# Shaping an antibody Fv against a DUF370 protein

The target is a DUF370 domain-containing protein from Chloroflexota; the sequence shown may be one domain of it.

Target sequence: MDQLWLGYDGLTVRYADVAVILHYHPSLDARIIRAYGRVPTNVRTIVVTGEGVYLPSSWSIDHLRQRLRYWRGARA

Starting Fv: VH: EVQLVESGGGLVQPGGSLRLSCAASGFTSRYSARHWVRQAPGKGLEWVASILLENGNTYYADSVKGRFTISADTSKNTAYLQMNSLRAEDTAVYYCARADNESGSGAALAYWGQGTLVTVSS VL: DIQMTQSPSSLSASVGDRVTITCRASQSIDNGLAWYQQKPGKAPKLLIYSASSLASGVPSRFSGSRSGTDFTLTISSLQPEDFATYYCQQWFEPKFTFGEGTKVEIK

Computed backbone of the complex, before any changes:
Amino acid sequence: MDQLWLGYDGLTVRYADVAVILHYHPSLDARIIRAYGRVPTNVRTIVVTGEGVYLPSSWSIDHLRQRLRYWRGARA
Amino acid sequence: EVQLVESGGGLVQPGGSLRLSCAASGFTSRYSARHWVRQAPGKGLEWVASILLENGNTYYADSVKGRFTISADTSKNTAYLQMNSLRAEDTAVYYCARADNESGSGAALAYWGQGTLVTVSS
Amino acid sequence: DIQMTQSPSSLSASVGDRVTITCRASQSIDNGLAWYQQKPGKAPKLLIYSASSLASGVPSRFSGSRSGTDFTLTISSLQPEDFATYYCQQWFEPKFTFGEGTKVEIK
Repeated sequence: MDQLWLGYDGLTVRYADVAVILHYHPSLDARIIRAYGRVPTNVRTIVVTGEGVYLPSSWSIDHLRQRLRYWRGARA
Repeated sequence: EVQLVESGGGLVQPGGSLRLSCAASGFTSRYSARHWVRQAPGKGLEWVASILLENGNTYYADSVKGRFTISADTSKNTAYLQMNSLRAEDTAVYYCARADNESGSGAALAYWGQGTLVTVSS
Repeated sequence: DIQMTQSPSSLSASVGDRVTITCRASQSIDNGLAWYQQKPGKAPKLLIYSASSLASGVPSRFSGSRSGTDFTLTISSLQPEDFATYYCQQWFEPKFTFGEGTKVEIK
């Protein structure tokens, strides 16, 4: 699996492109709007890509970190 | 107003092919996917296929992989399901469905078409 | 693949009853679960998304809850229009698996 599903319809990111995973905070709203067009409901986590794109996720930060660790381990 | 209209269903012999269309209107979204869900007579709902419009990635249920192809024409706001090598067990009502990207409902399917019947019988 | 085990497969109830329907996911799906209502000859209708969020236009007698990988749809006081089949669906990752359904019938 090459794509990480972020919890909103049609919104994925390549696992390889994930640089940072952050808790959602309202101070990030402008960046989220730039990337996604709005701040969606139930946002809990922000995935930041290597190119600096701030993508929202409805999943908990722990679930996203766990998925990323699993993907990295499977490639090792 | 949001609408999804399926077309292309009908009667076909085993081994035959059909192409279903799902025309959409009233949607405003930067990120979107299209989904096909089917229901055999008297049975439950079965997810069939999805396509992500942003990157073109496709996903299929094991029961249809290799036989069905989902595609989309974004200029026509239409998704397609090409069904090849049809079997009797593919007999079902086929729905196209999508999420409500404005509410952030995830892939939760807020909008459904009326469905189109595919009957595979000799 | 994520399997959704839905129970019961059917139940009989009277108008005014409290009804509960459960789905269990075979692995963690966070809050990535939806509930749908379907009446004969009709397309499914979304009731609950993100495990507990009420969809637009859905009466407040419907509610959803989560405990780990166990999810519950509750109808607090069953109405005549609620006799239908109910499905859960996981939305955490492809393949977006449905439960087998629960038919709610009049007693």

The site consists largely of loops, including Gly7 to Leu11, Arg38, Pro40 to Asn42 and Ser58 to Ser60. Strands contribute residues such as Trp5, Thr12 and Arg44, and helices add Ala35, Tyr36 and His63.

Antibody residues carry H: (heavy) or L: (light), target residues have no prefix, and numbering is sequential along each chain. All structures and changes in binding are computed, and none has been checked by experiment. Each trial modifies the working design, the best so far.

## 1. H:Tyr31→Leu

Can leucine replace H:Tyr31, which rests against Leu11 and Tyr36 from CDR-H1? The variant is predicted to bind worse. Leucine finds no steady contact, and hydrogen bonds from H:Glu102 to Arg38 and L:Ser50 to Asn42 disappear. The ring's reach probably matters.

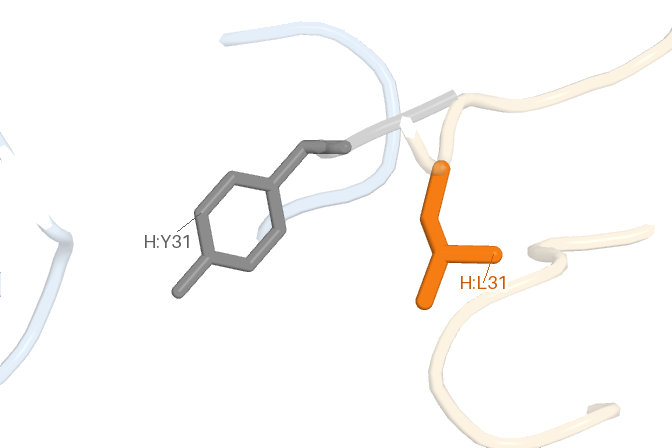
H:Tyr31→Leu, with the old binder overlaid on the new pose, the old side chain gray and the new orange; target residues, blue elsewhere, are too distant to appear. In every panel, a dashed line is a polar contact in that particular model; the discussion ignores those that don't recur across predictions.

## 2. L:Tyr49→Ile

Framework residue L:Tyr49 only grazes Thr41 and Asn42, so what does isoleucine do here? It is expected to hurt. No lasting contact remains, suggesting that even a glancing ring contributes.

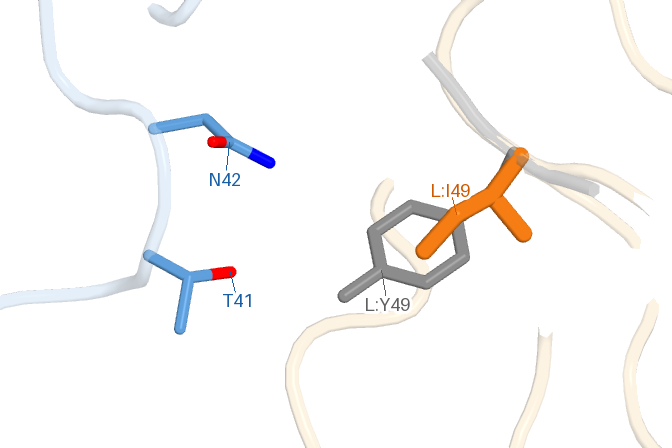
L:Tyr49→Ile beside target Thr41 and Asn42.

## 3. H:Ala33→Ile and L:Asp30→Asn

In CDR-H1, the H:Ala33 backbone hydrogen-bonds to Asp9. In CDR-L1, L:Asp30 forms a salt bridge with Arg44, lies against Trp59 and His63, and bonds to the Ser60 backbone. What if one grows and the other loses its charge? The pair is far inferior by the score, and no reliable bound structure emerges. Either crowding or lost charge could be responsible.

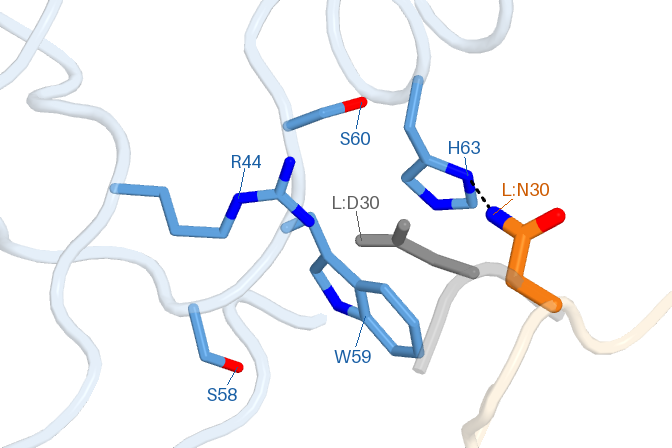
L:Asp30→Asn near target Arg44, Trp59, Ser60 and His63.

## 4. H:Ala99→Asn and L:Tyr49→Asn

H:Ala99 in CDR-H3 sits against Asp9, while L:Tyr49 brushes Thr41 and Asn42. Do asparagines suit these polar neighbors? This is expected to be a much weaker binder. Its placement is uncertain, so contacts cannot show which substitution is responsible.

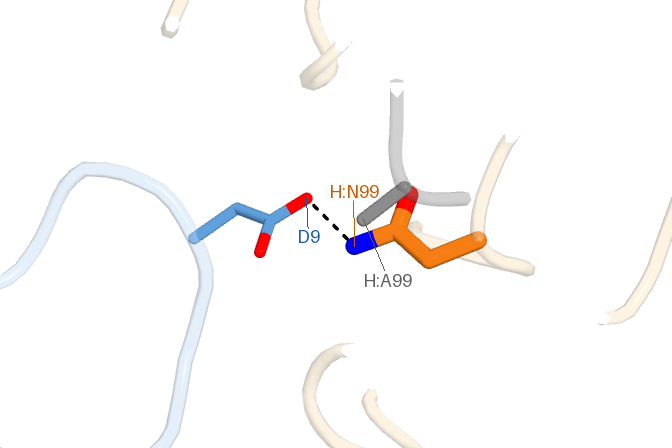
H:Ala99→Asn beside target Asp9.

## 5. L:Ser28→Thr

L:Ser28 in CDR-L1 hydrogen-bonds to His63. Does an added methyl group matter? Predicted binding is about the same, and serine stays. Threonine makes no steady contact, so that bond seems dispensable.

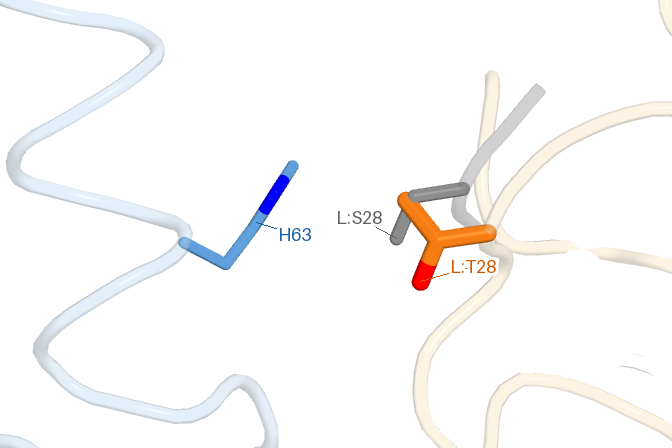
L:Ser28→Thr beside target His63.

## 6. L:Gly32→Ala and L:Phe92→Trp

L:Gly32 in CDR-L1 skims Trp59, and L:Phe92 in CDR-L3 leans on Trp59 and Arg67. What comes of enlarging both? The variant underperforms badly in silico. It has no dependable docking position, perhaps because one or both replacements crowd Trp59.

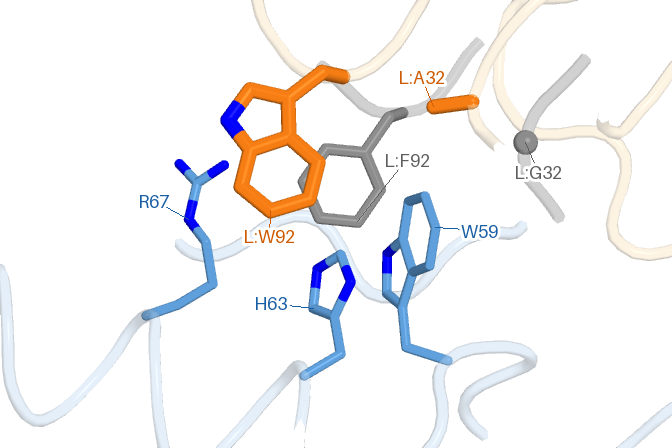
L:Phe92→Trp and L:Gly32→Ala with target Trp59, His63 and Arg67.

## 7. L:Asp30→Gly

How does flexible glycine compare with L:Asp30, which engages Arg44, Trp59, Ser60 and His63? It is predicted to bind far worse. The complex cannot be modelled confidently, which suggests that the side chain anchors or shapes this loop.

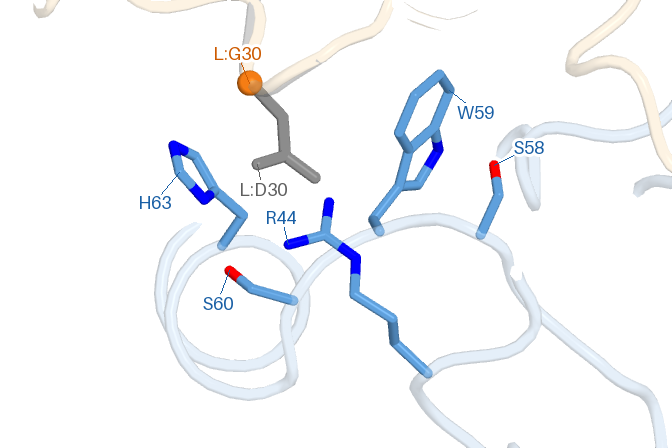
L:Asp30→Gly, overlaid on the earlier pose, near target Arg44, Trp59, Ser60 and His63.

## 8. H:Ala33→Ser

H:Ala33 meets Asp9 through its backbone. What does a side-chain hydroxyl change? It is expected to hurt greatly, and the binding arrangement becomes uncertain. Together with the earlier isoleucine variant, this hints at little tolerance for anything larger than alanine.

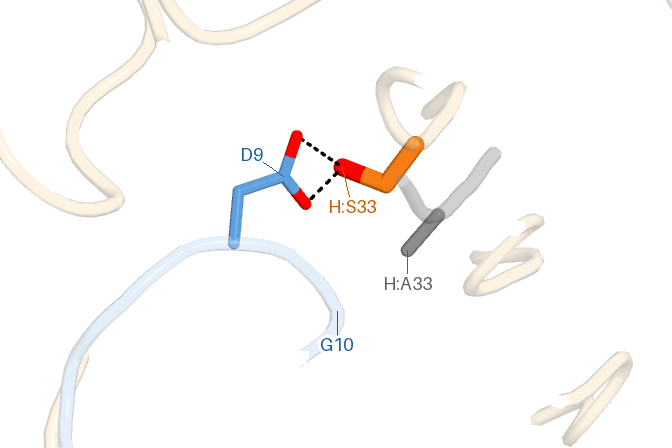
H:Ala33→Ser beside target Asp9 and Gly10.

## 9. L:Phe96→Leu

L:Phe96 in CDR-L3 presses against Trp5. Will another hydrophobic residue serve? Leucine is inferior by the score. Steady contact with Trp5 goes, as does the H:Glu102 backbone bond to Arg38. The smaller side chain probably falls short of the indole.

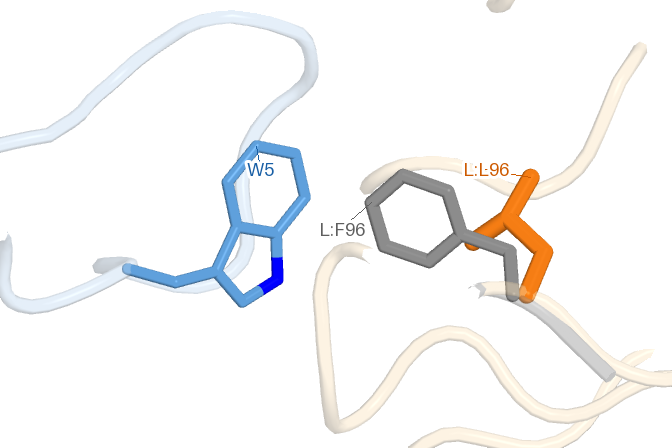
L:Phe96→Leu beside target Trp5.

## 10. H:Leu52→Tyr

H:Leu52 in CDR-H2 nestles against Trp5 and Thr12. How does an aromatic ring fare? It underperforms in silico. Tyrosine keeps those partners and adds Gly10, so the contacts do not explain the decline.

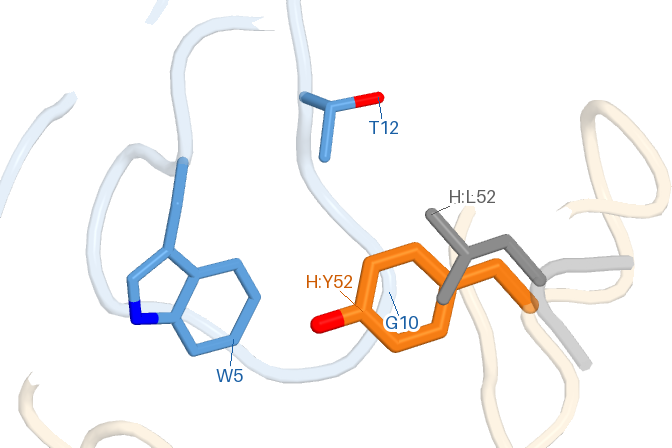
H:Leu52→Tyr with target Trp5, Gly10 and Thr12.

## 11. H:Ser103→Ala and L:Phe96→Val

H:Ser103 in CDR-H3 lightly touches Arg38 and Thr41, and L:Phe96 meets Trp5. What if both shrink? The result is expected to be a weaker binder. Alanine keeps the light touch, while valine loses Trp5. That echoes leucine and makes L:Val96 the likelier cause.

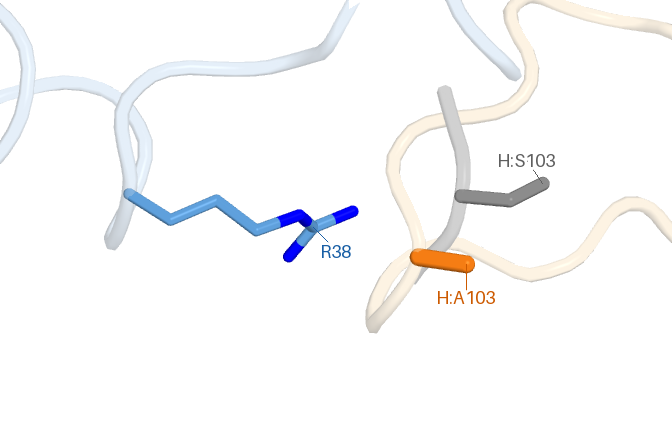
H:Ser103→Ala beside target Arg38.

## 12. L:Asn31→Phe

L:Asn31 in CDR-L1 just reaches Arg44, Ser58 and Trp59. What does a large nonpolar ring bring? The variant is predicted to bind worse. Phenylalanine settles against Arg44. L:Asp30 gains a hydrogen bond to Ser60 but loses its salt bridge, and L:Ser50 loses its bond to Asn42. The ring may disturb its polar neighbors.

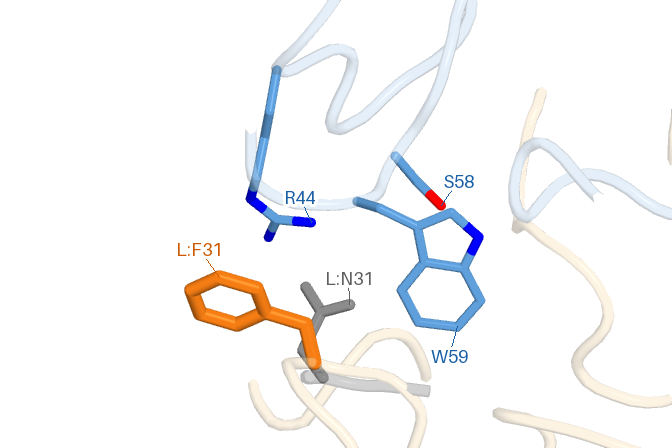
L:Asn31→Phe with target Arg44, Ser58 and Trp59.

## 13. H:Arg30→Tyr and H:Tyr31→His

In CDR-H1, H:Arg30 grazes Ala35 and H:Tyr31 covers Leu11 and Tyr36. Would adjacent tyrosine and histidine rings suit this patch? The pair is expected to hurt. The new tyrosine has no steady partner, histidine only brushes Asp9, and the H:Glu102 backbone bond to Arg38 is lost. As in trial 1, lost packing is a plausible cause.

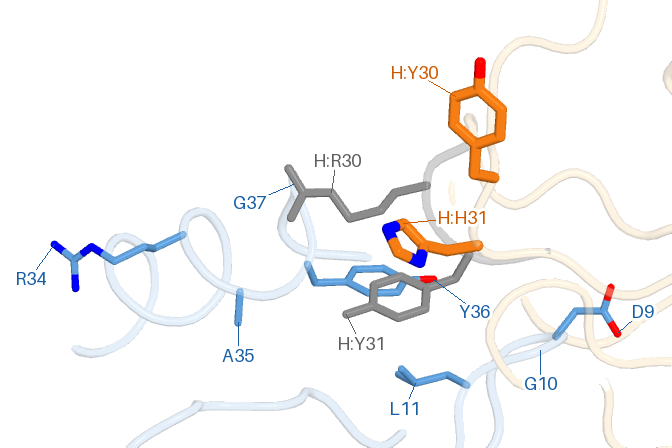
H:Tyr31→His and H:Arg30→Tyr near target Asp9, Leu11, Ala35 and Tyr36.

## 14. H:Ser29→Phe and L:Asn31→Ile

H:Ser29 in CDR-H1 has no stable target contact, and L:Asn31 skims Arg44, Ser58 and Trp59. What if both turn hydrophobic? The variant outperforms the working design in silico and replaces it. Phenylalanine lies against Tyr36, and isoleucine against Arg44 and Trp59. Added packing probably helps, and isoleucine may fit where a ring did not, but their contributions cannot be separated.

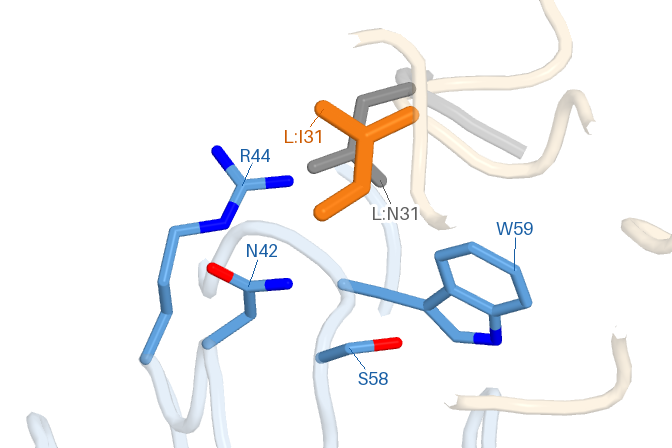
L:Asn31→Ile with target Asn42, Arg44, Ser58 and Trp59.

## 15. H:Gly106→Tyr and L:Ser53→Thr

H:Gly106 in CDR-H3 bonds backbone to backbone with Asp9, and L:Ser53 in CDR-L2 hydrogen-bonds to Asn42. Does more bulk make a difference? The variant is roughly level by the score and is not kept. Threonine preserves its bond, tyrosine only grazes Tyr8, Asp9 and Thr41, and H:Glu102 loses its backbone bond to Arg38. The contacts do not explain why this costs so little.

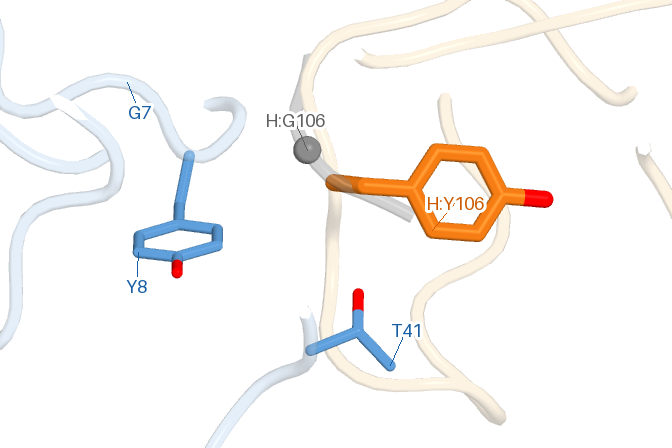
H:Gly106→Tyr with target Gly7, Tyr8 and Thr41.

## 16. H:Ala99→Gly

H:Ala99 abuts Asp9. What happens without its methyl group? The design is predicted to bind better, and glycine is carried forward. Its backbone now hydrogen-bonds to Asp9, although H:Ala107 loses its packing there. Extra room or flexibility may let Asp9 approach, consistent with the poor showing of the paired asparagine variant.

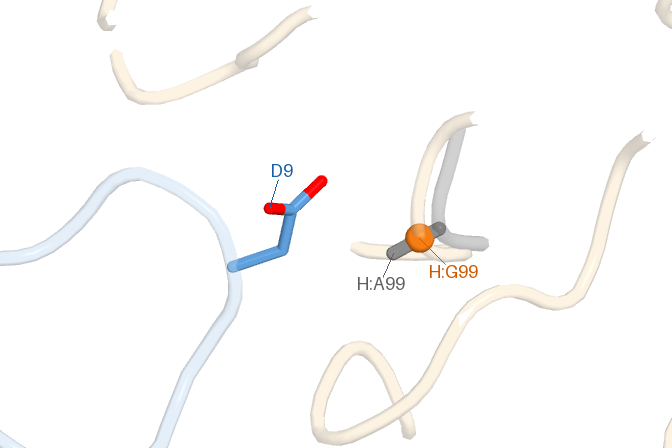
H:Ala99→Gly beside target Asp9.

## 17. L:Asp30→Glu and L:Trp91→Tyr

L:Asp30 pairs with Arg44, contacts Trp59, and hydrogen-bonds to His63 and the Ser60 backbone. L:Trp91 in CDR-L3 scarcely reaches Asp9 and Trp59. How do a longer acid and a smaller ring compare? Together they are expected to help, and both join the working design.

Glutamate gives up the salt bridge and His63 but rests against Trp59 and Ser60, bonding to the latter's side chain and backbone. Tyrosine meets Trp59 and bonds through its backbone to Trp5. Elsewhere, H:Asn55 gains a bond to Thr12 and H:Ala107 settles against Trp5 and Asp9, while H:Leu52 loses Trp5, L:Ser28 loses His63 and L:Ile31 loses Arg44. The interface seems to reseat, and neither substitution can take sole credit.

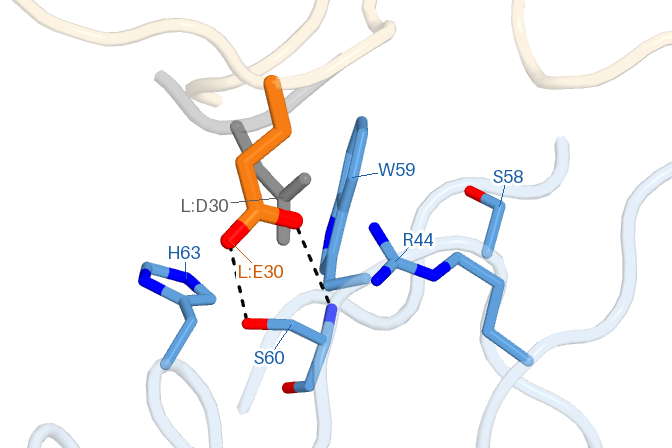
L:Asp30→Glu near target Arg44, Trp59, Ser60 and His63.

## 18. H:Tyr31→Asp and H:Gly104→Ala

H:Tyr31 lies against Leu11 and Tyr36, and the H:Gly104 backbone in CDR-H3 bonds to Thr41. What do a charge and a methyl group do? The variant is far inferior by the score.

Aspartate forms a salt bridge with Arg38, while alanine only brushes Thr41 and Asn42. H:Ser32 and H:Ala33 pick up Asp9 and H:Leu52 regains Trp5, but hydrogen bonds from H:Asn55 to Thr12, H:Glu102 to Arg38 and H:Gly106 to Asp9 vanish. The lost ring, a disturbed CDR-H3 or both may outweigh the new charge pair.

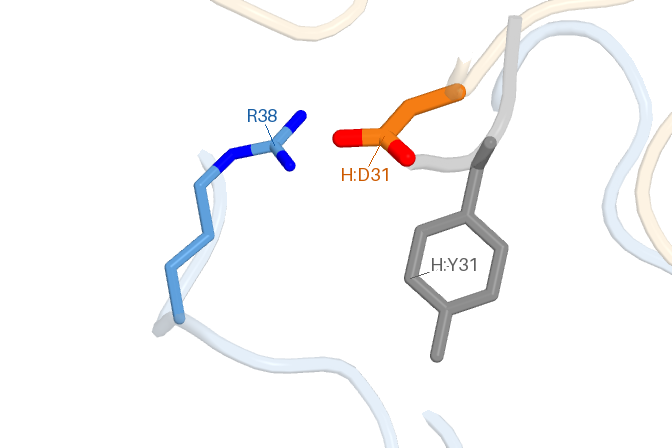
H:Tyr31→Asp beside target Arg38, with the old binder overlaid on the new pose.

## The resulting design

The best design comes from trial 17 and carries H:Ser29→Phe, H:Ala99→Gly, L:Asp30→Glu, L:Asn31→Ile and L:Trp91→Tyr. It is predicted to bind far better than the start, with a confidently modelled interface.

Final Fv: VH: EVQLVESGGGLVQPGGSLRLSCAASGFTFRYSARHWVRQAPGKGLEWVASILLENGNTYYADSVKGRFTISADTSKNTAYLQMNSLRAEDTAVYYCARGDNESGSGAALAYWGQGTLVTVSS VL: DIQMTQSPSSLSASVGDRVTITCRASQSIEIGLAWYQQKPGKAPKLLIYSASSLASGVPSRFSGSRSGTDFTLTISSLQPEDFATYYCQQYFEPKFTFGEGTKVEIK

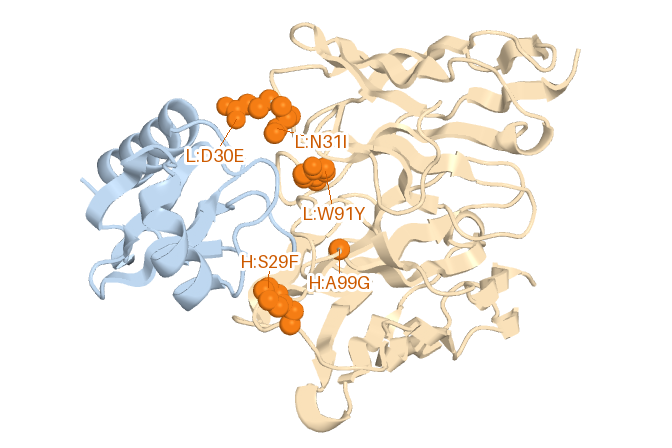
The final complex, with the target pale blue, the binder pale orange and side chains that differ from the start as orange spheres.

## What the target wants

Around Asp9, the predictions favor small residues and hydrogen bonds. H:His35, H:Gly99, H:Asn101 and H:Gly106 supply the bonds, and H:Ala33 is best left as alanine.

On the target's aromatic residues, they favor rings: H:Phe29 and H:Tyr31 at Tyr36, and L:Tyr91 and L:Phe92 at Trp59. L:Phe96, which starts against Trp5, is also preferred over smaller residues. At H:Leu52 and L:Ile31, by contrast, aliphatic side chains appear preferable.

Near Ser60, the predictions favor an acidic side chain such as L:Glu30, even without the Arg44 salt bridge. They argue against removing that side chain, replacing H:Tyr31, adding bulk at H:Ala33 or H:Gly99, or enlarging L:Gly32 and L:Phe92 together. Preferences drawn only from paired substitutions remain the least certain.